How does a protein grip a surface that mixes exposed hydrophobic side chains and scattered charges with a glycine-ended tail offering plenty of bare backbone? That is the problem posed by this site on a MoaD/ThiS family protein from Micrococcales.

Target: MAMLIRYFAAASAATGIEEETLELERELTLGQLESLLGERHPGDAGSANRSTAGSGGPSGRIGGRRALSDVLTRCSFLRNGAATTDRSTVLAPTDSIDVLPPFAGG

Starting minibinder, 90 residues: PPEYPWSDEDYDRLFRRQGFDFERDGERTYRFIERMRRKYGISKELARFFRYALYLLKMGIITEEDFERSGLSPEEQEKLRRAWEEFKAQ

Predicted starting complex, target first:
């Protein structure tokens, strides 16, 4: 079963991608998903396994990507298009999740 | 504050998934926002943000409580709140 994850603004800059599919066997909470995504996207400072010829990603930030876990602390989420804020919310493995950093500055 | 603010492309990606029809809805919303800009003295930069904020409100993605957490000044929040009231009235 596959969950679609979409990243916007600072979140897409941190991951270097606009979306990904996460293969899941079971349901999980929003809080568990945040942990999973943070581990998948530790940023340049946190990963020893990333081997590249270039340092620049599609994010456009010089000096590397932020850890997604740092970005996620301020994000809101949509579950299948509906706002979802409670970290204990149970997600189905086939859900679509949008990761929304703050819309206005500050 | 976020280092990478939302771009027009970010909003377009979000709104397309939510079923927004840019051809149908964009022109009407543009005219409404221009009326609000003249009526309340809103800068062009803030008017661009108001356009997206009105759609976020219409789609139920945010509420008026989110204005307080948006980083907008109290004056800007009041202008957006009044524009939202007029939008709902039409």
């Amino acid at each position: 079963m596959a969950m679609l994850i979409r990243y916007f603004a600072a979140a897409s800059a941190a991951t270097g991608i606009e979306e990904e599919t996460l293969e899941l066997e079971r349901e999980l909470t929003l809080g568990q998903l945040e942990s999973l995504l943070g581990e998948r996207h530790p940023g340049d400072a946190g990963s020893a396994n990333r081997s590249t010829a270039g340092s620049g990603g599609p994010s456009g930030r010089i000096g590397g990507r932020r850890a997604l876990s740092d970005v996620l602390t301020r994000c809101s989420f949509l579950r299948n298009g509906a706002a979802t804020t409670d970290r204990s919310t149970v997600l189905a493995p086939t859900d679509s999740i949008d990761v929304l950093p703050p819309f206005a500055g500050g | 504050p976020p280092e990478y603010p939302w771009s027009d492309e970010d909003y377009d990606r979000l709104f397309r998934r939510q079923g927004f029809d840019f051809e149908r809805d964009g022109e009407r919303t543009y005219r409404f926002i221009e009326r609000m800009r003249r009526k309340y003295g809103i800068s062009k930069e803030l008017a661009r943000f108001f356009r997206y904020a009105l759609y976020l409100l219409k789609m139920g993605i945010i509420t008026e409580e989110d204005f307080e957490r948006s980083g907008l000044s109290p004056e800007e929040q009041e202008k957006l709140r009044r524009a939202w009231e007029e939008f709902k009235a039409q």

All structures and binding changes here are computed rather than measured. Residues belong to the binder unless marked as the target's.

## Candidate 1

Problem: Phe49 in helix 3 rests against target Phe103 and Ala104; loop residue Glu23 makes no lasting contact. Would you expect Glu23Gly/Phe49Ile to destabilise the complex?

Solution: No, it is likely stabilised, and both mutations are kept. Ile49 retains both partners, Ala53 and Ser70 reach target Phe103 as Tyr11 lets go, and Ser70 gains a backbone hydrogen bond to target Ala104. The smaller isoleucine may let the tail settle closer, though Gly23 could contribute.

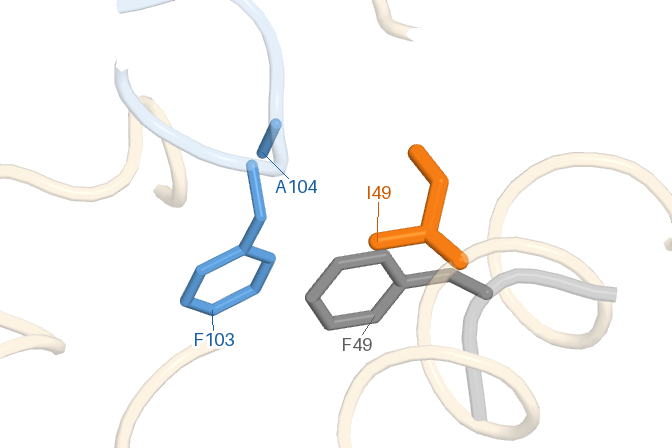
Phe49Ile beside target Phe103 and Ala104, with the old side chain gray, the new orange and the target blue. Only one of the repeated predictions is pictured each time, with dashes for its possible hydrogen bonds; a bond that most other predictions lack is treated as absent in the text.

## Candidate 2

Problem: Loop residues Ile61 and Ile62 touch target Leu78 and Phe103, respectively. Following Ile61Val/Ile62Val, how does the binder compare with the best design so far?

Solution: It is predicted to bind far worse. Val61 keeps its partner, but Val62, Leu56 and Leu72 lose target Phe103, suggesting that shorter side chains loosen the pocket around that ring.

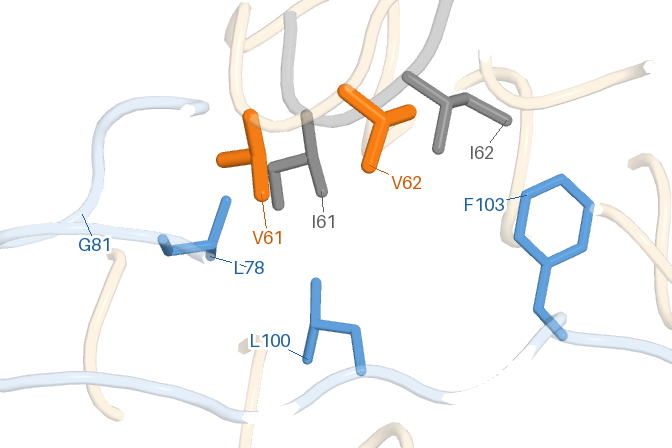
Ile61Val/Ile62Val with target Leu78 and Phe103.

## Candidate 3

Problem: Loop residue Trp6 contacts target Phe8, Ala9 and Leu100 through Phe103; Asp21, also in a loop, has no steady partner. How is binding affected by Trp6Tyr/Asp21Asn?

Solution: Negatively, in the prediction. Tyr6 loses target Leu100 and the hydrogen bond to target Pro102, perhaps because its ring spans less surface.

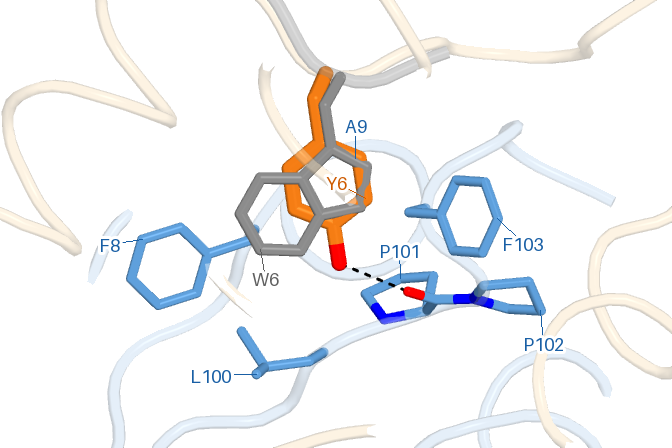
Trp6Tyr with target Phe8, Leu100 and Pro102.

## Candidate 4

Problem: Trp6 still holds those contacts, while Phe20 (loop) and Arg51 (helix 3) have none that persist. Would you expect Trp6Tyr/Phe20Ile/Arg51Tyr to destabilise the complex?

Solution: No, it is likely stabilised, and all three carry forward. Tyr6 sheds the same contacts as before, but Arg17 gains a salt bridge to target Asp98, and Ser70 a backbone hydrogen bond to target Gly105. The accompanying mutations may explain the reversal by acting through the fold.

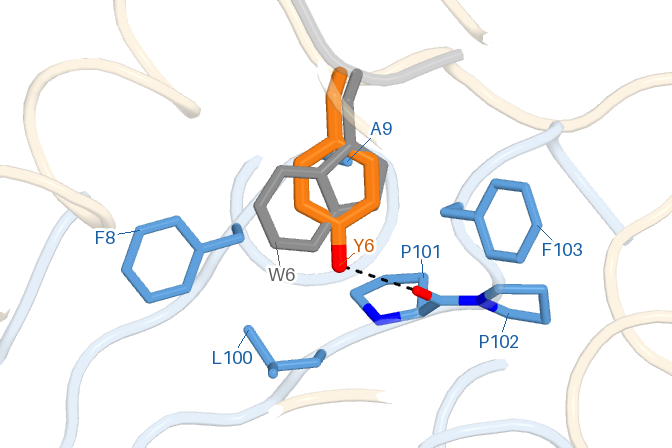
Trp6Tyr with target Phe8, Pro101 and Phe103.

## Candidate 5

Problem: Asp10 in helix 1 touches target Phe8 and hydrogen-bonds to the backbone of target Ala9. Ser70 in helix 4 pairs with the target's tail, which loop residue Gly71 grazes. How does Asp10Val/Ser70Thr/Gly71Tyr compare with the best design so far?

Solution: Predicted binding is far worse, with no reliable placement. Valine cannot make aspartate's hydrogen bond, and added bulk may crowd the tail.

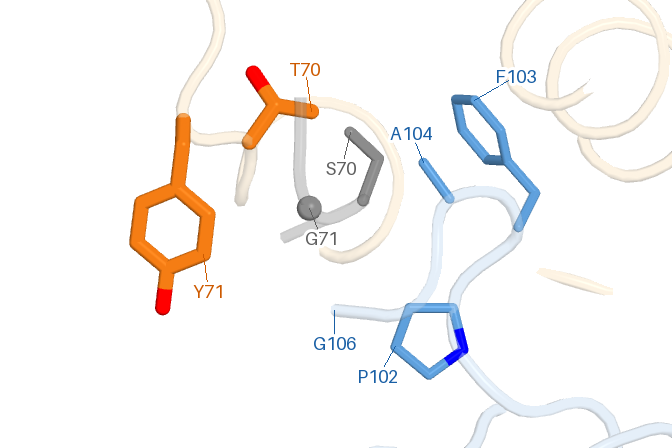
Ser70Thr/Gly71Tyr overlaid on the earlier pose, near target Phe103, Ala104 and Gly106.

## Candidate 6

Problem: Tyr6 lies against target Phe8, Ala9, Pro101 and Phe103; Tyr11 in helix 1 skims the last. How is binding affected by Tyr6Thr/Tyr11Ser?

Solution: Very negatively, by the model, which cannot dock it convincingly. Small polar side chains probably cannot replace the aromatic packing.

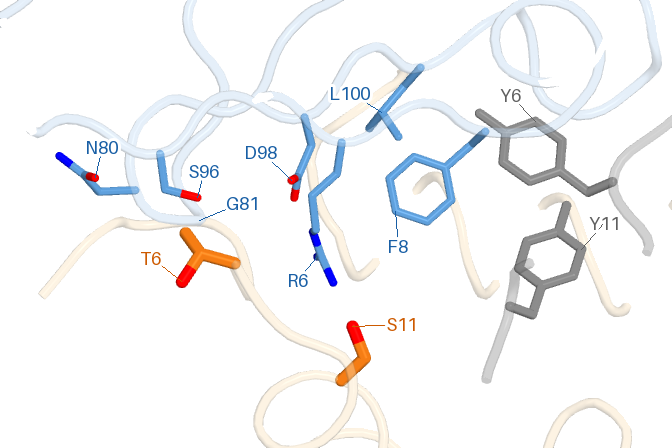
Tyr6Thr/Tyr11Ser on the earlier pose, with target Phe8 and Leu100.

## Candidate 7

Problem: Loop residue Glu3 brushes target Ala10, and Asp10 bonds to target Ala9. Would you expect Glu3Ser/Asp10Tyr to destabilise the complex?

Solution: Yes, likely severely, and no dependable arrangement emerges. Tyrosine may be too large for aspartate's place.

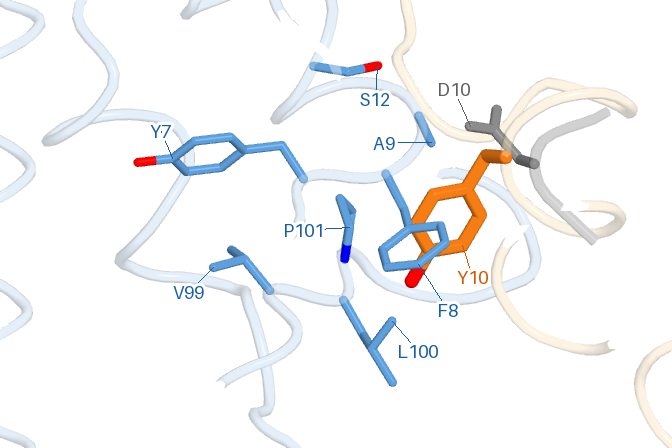
Asp10Tyr on the earlier pose, with target Phe8 and Ala9.

## Candidate 8

Problem: Loop residue Tyr4 covers target Ala10 and Ala13, while Asp10 meets target Phe8 and Ala9. How does Tyr4Trp/Asp10Thr compare with the best design so far?

Solution: It is expected to bind far worse, and its position is unresolved. Threonine may miss the hydrogen bond, or tryptophan may overfill its spot.

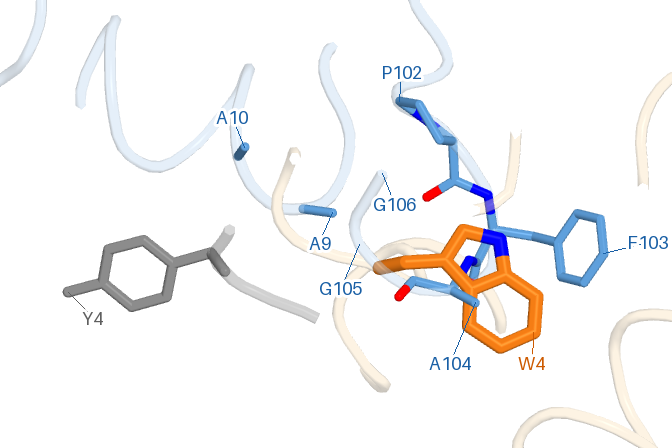
Tyr4Trp on the earlier pose, with target Ala9 and Ala10.

## Candidate 9

Problem: Loop residue Pro5 grazes target Ala9; Met36 in helix 2 has no steady target contact. How is binding affected by Pro5Ala/Met36Leu?

Solution: Positively, in the prediction, so both are kept. The contacts are unchanged and do not explain the gain.

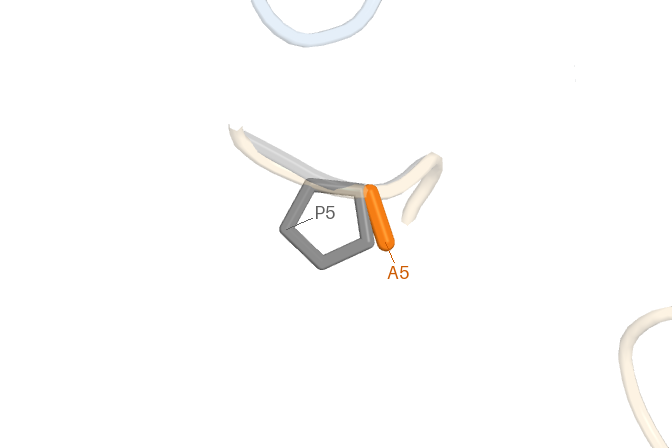
Pro5Ala, with no target residue close enough to draw.

## Candidate 10

Problem: In the loops, Glu3 now brushes target Arg66, Ile61 meets target Leu78, and Leu72 touches target Phe103 and Ala104. Would you expect Glu3Leu/Ile61Tyr/Leu72Val to destabilise the complex?

Solution: Yes, likely by a lot. Leu3 reaches target Ala104 and Tyr61 keeps its partner, but Val72 loses target Phe103, possibly opening the pocket. Tyr4 and Asp10 also lose packing.

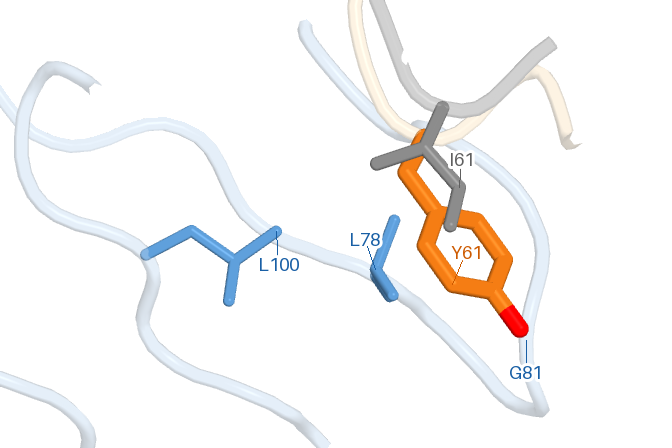
Ile61Tyr with target Leu78, Gly81 and Leu100.

## Candidate 11

Problem: Asp10 and Leu14 in helix 1 share target Phe8, and Leu14 also reaches target Leu100. How does Asp10Ala/Leu14Val compare with the best design so far?

Solution: Modelled binding is far worse, with no trustworthy complex. Trimming both probably sacrifices a hydrogen bond and hydrophobic cover together.

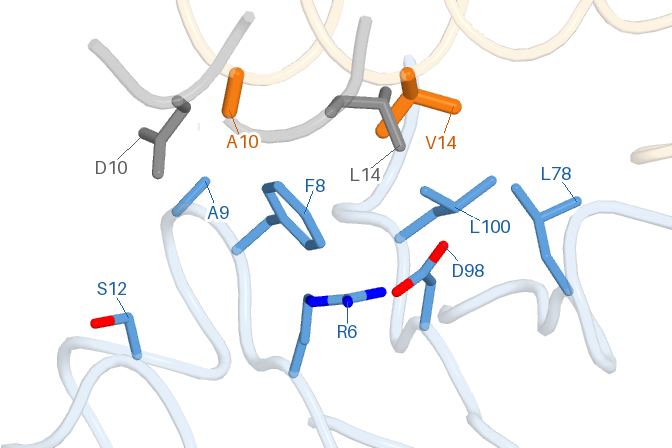
Asp10Ala/Leu14Val on the earlier pose, with target Phe8, Ala9 and Leu100.

## Candidate 12

Problem: Asp10 bonds to target Ala9, Leu36 has no target partner, and Ala53 in helix 3 touches target Phe103. How is binding affected by Asp10Glu/Leu36Phe/Ala53Asn?

Solution: Very negatively, the model predicts, leaving the placement uncertain. Asparagine may intrude on the nonpolar pocket, though either other mutation could be responsible.

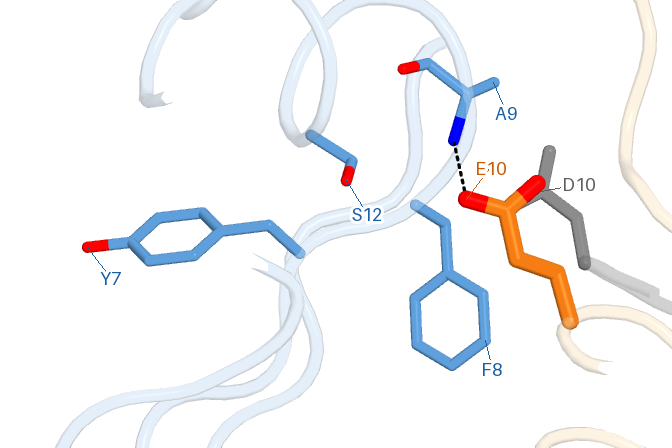
Asp10Glu on the earlier pose, with target Phe8 and Ala9.

## Candidate 13

Problem: In helix 4, Phe67 presses on target Phe103, while Arg69 skims target Arg74, Pro102 and Gly106. Would you expect Phe67Val/Arg69Ile to destabilise the complex?

Solution: Yes, likely greatly. Val67 scarcely reaches the ring, and Ser70 loses its bonds to target Gly105 and Gly106, suggesting that packing helps align the tail.

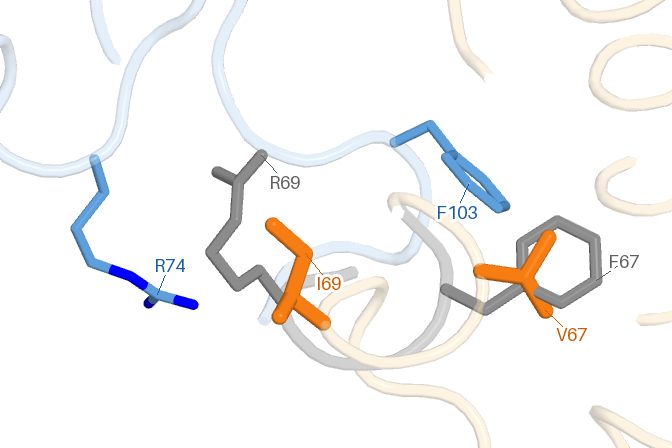
Phe67Val/Arg69Ile with target Arg74 and Phe103.

## Candidate 14

Problem: Tyr6 and Asp10 hydrogen-bond to the target backbone at Pro101 and Ala9, respectively. How does Tyr6Leu/Asp10Ala compare with the best design so far?

Solution: It is predicted to bind far worse and cannot be placed reliably, plausibly because neither new side chain can hydrogen-bond.

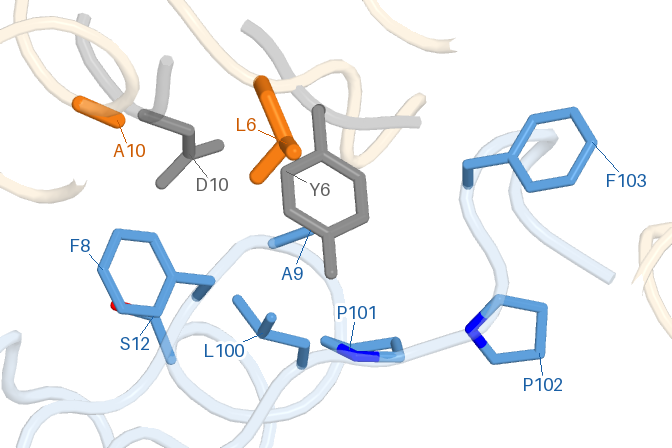
Tyr6Leu/Asp10Ala on the earlier pose, with target Ala9 and Pro101.

## Candidate 15

Problem: Tyr6 and Asp10 make those same bonds, and Asp66 in helix 4 grazes target Phe103. How is binding affected by Tyr6Phe/Asp10Glu/Asp66Ser?

Solution: Very negatively, as computed. Phe6 still packs but lacks the hydroxyl for target Pro101. Glu10 keeps its bond, yet Arg13 and Arg17 lose theirs to target Arg6 and Ser96, so helix 1 may shift.

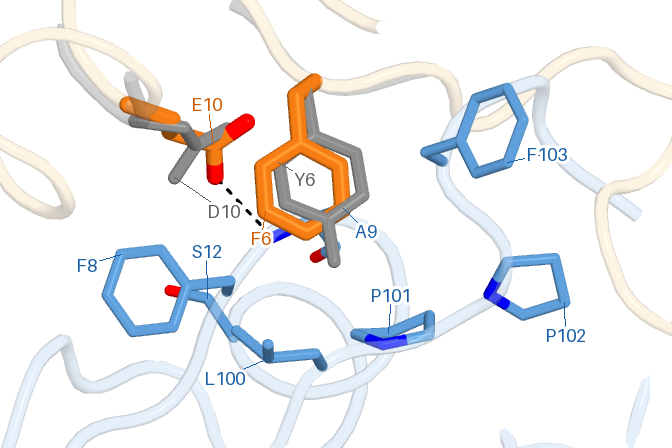
Tyr6Phe/Asp10Glu with target Phe8, Ala9 and Pro101.

## Candidate 16

Problem: Loop residue Ala5 brushes target Ala9, and Leu56 in helix 3 contacts target Phe103. Would you expect Ala5Asp/Leu56Phe to destabilise the complex?

Solution: Yes, likely sharply. Phe56 keeps the contact, but Ser70 loses its bonds to target Ala104 and Gly105, and Tyr4 leaves target Ala13. The bulkier ring may displace the tail.

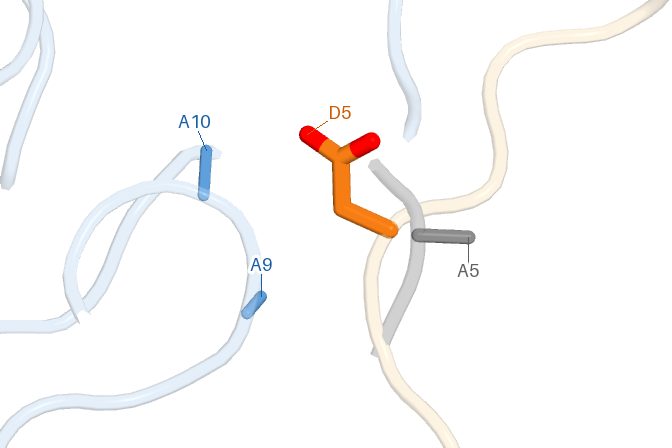
Ala5Asp with target Ala9 and Ala10.

## Candidate 17

Problem: Tyr4 covers target Ala10 and Ala13, and Asp10 meets target Phe8 and Ala9. How does Tyr4Phe/Asp10Glu compare with the best design so far?

Solution: Predicted binding is far worse. Phe4 trades target Ala13 for Gly105, while Glu10 keeps aspartate's contacts. These small shifts do not readily explain so large a loss.

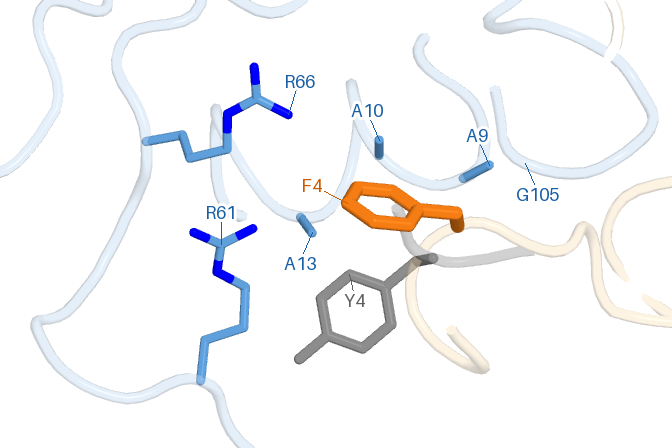
Tyr4Phe with target Ala10, Ala13 and Gly105.

## What the target wants

Candidate 9 is the overall best, predicted to bind far better than the start. It carries Pro5Ala/Trp6Tyr/Phe20Ile/Glu23Gly/Met36Leu/Phe49Ile/Arg51Tyr.

Final sequence: PPEYAYSDEDYDRLFRRQGIDFGRDGERTYRFIERLRRKYGISKELARIFYYALYLLKMGIITEEDFERSGLSPEEQEKLRRAWEEFKAQ

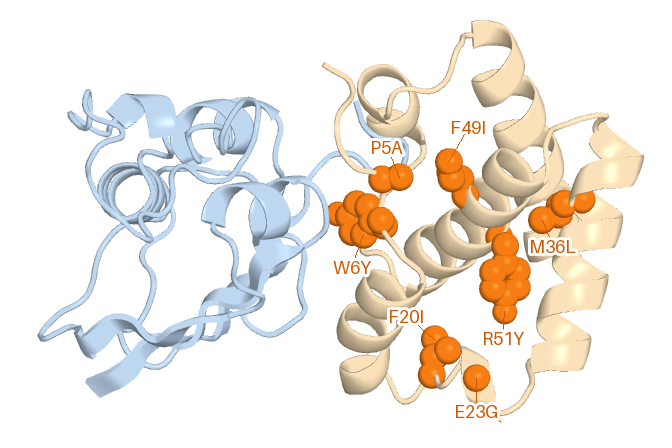
The final complex, with the target pale blue, the binder pale orange and mutated side chains as orange spheres.

The predictions favor a snug hydrophobic pocket around target Phe103, lined by Ile49, Ala53, Leu56, Ile62, Phe67, Leu72 and Leu80. Beside it, Ser70 pairs backbone to backbone with target Ala104 through Gly106, and Ile61 covers target Leu78.

Around target Phe8, they favor a hydrogen-bonding aromatic at position 6, aspartate at 10 and leucine at 14. Tyr4 covers the nearby target alanines, and Arg13 forms a salt bridge with target Glu18.

Because mutations always come in groups here, individual blame is uncertain. Still, the predictions argue against replacing Asp10, even with glutamate, removing the ring or hydrogen-bond donor at 6, enlarging 53 or 56, or shrinking 62, 67 or 72 to valine.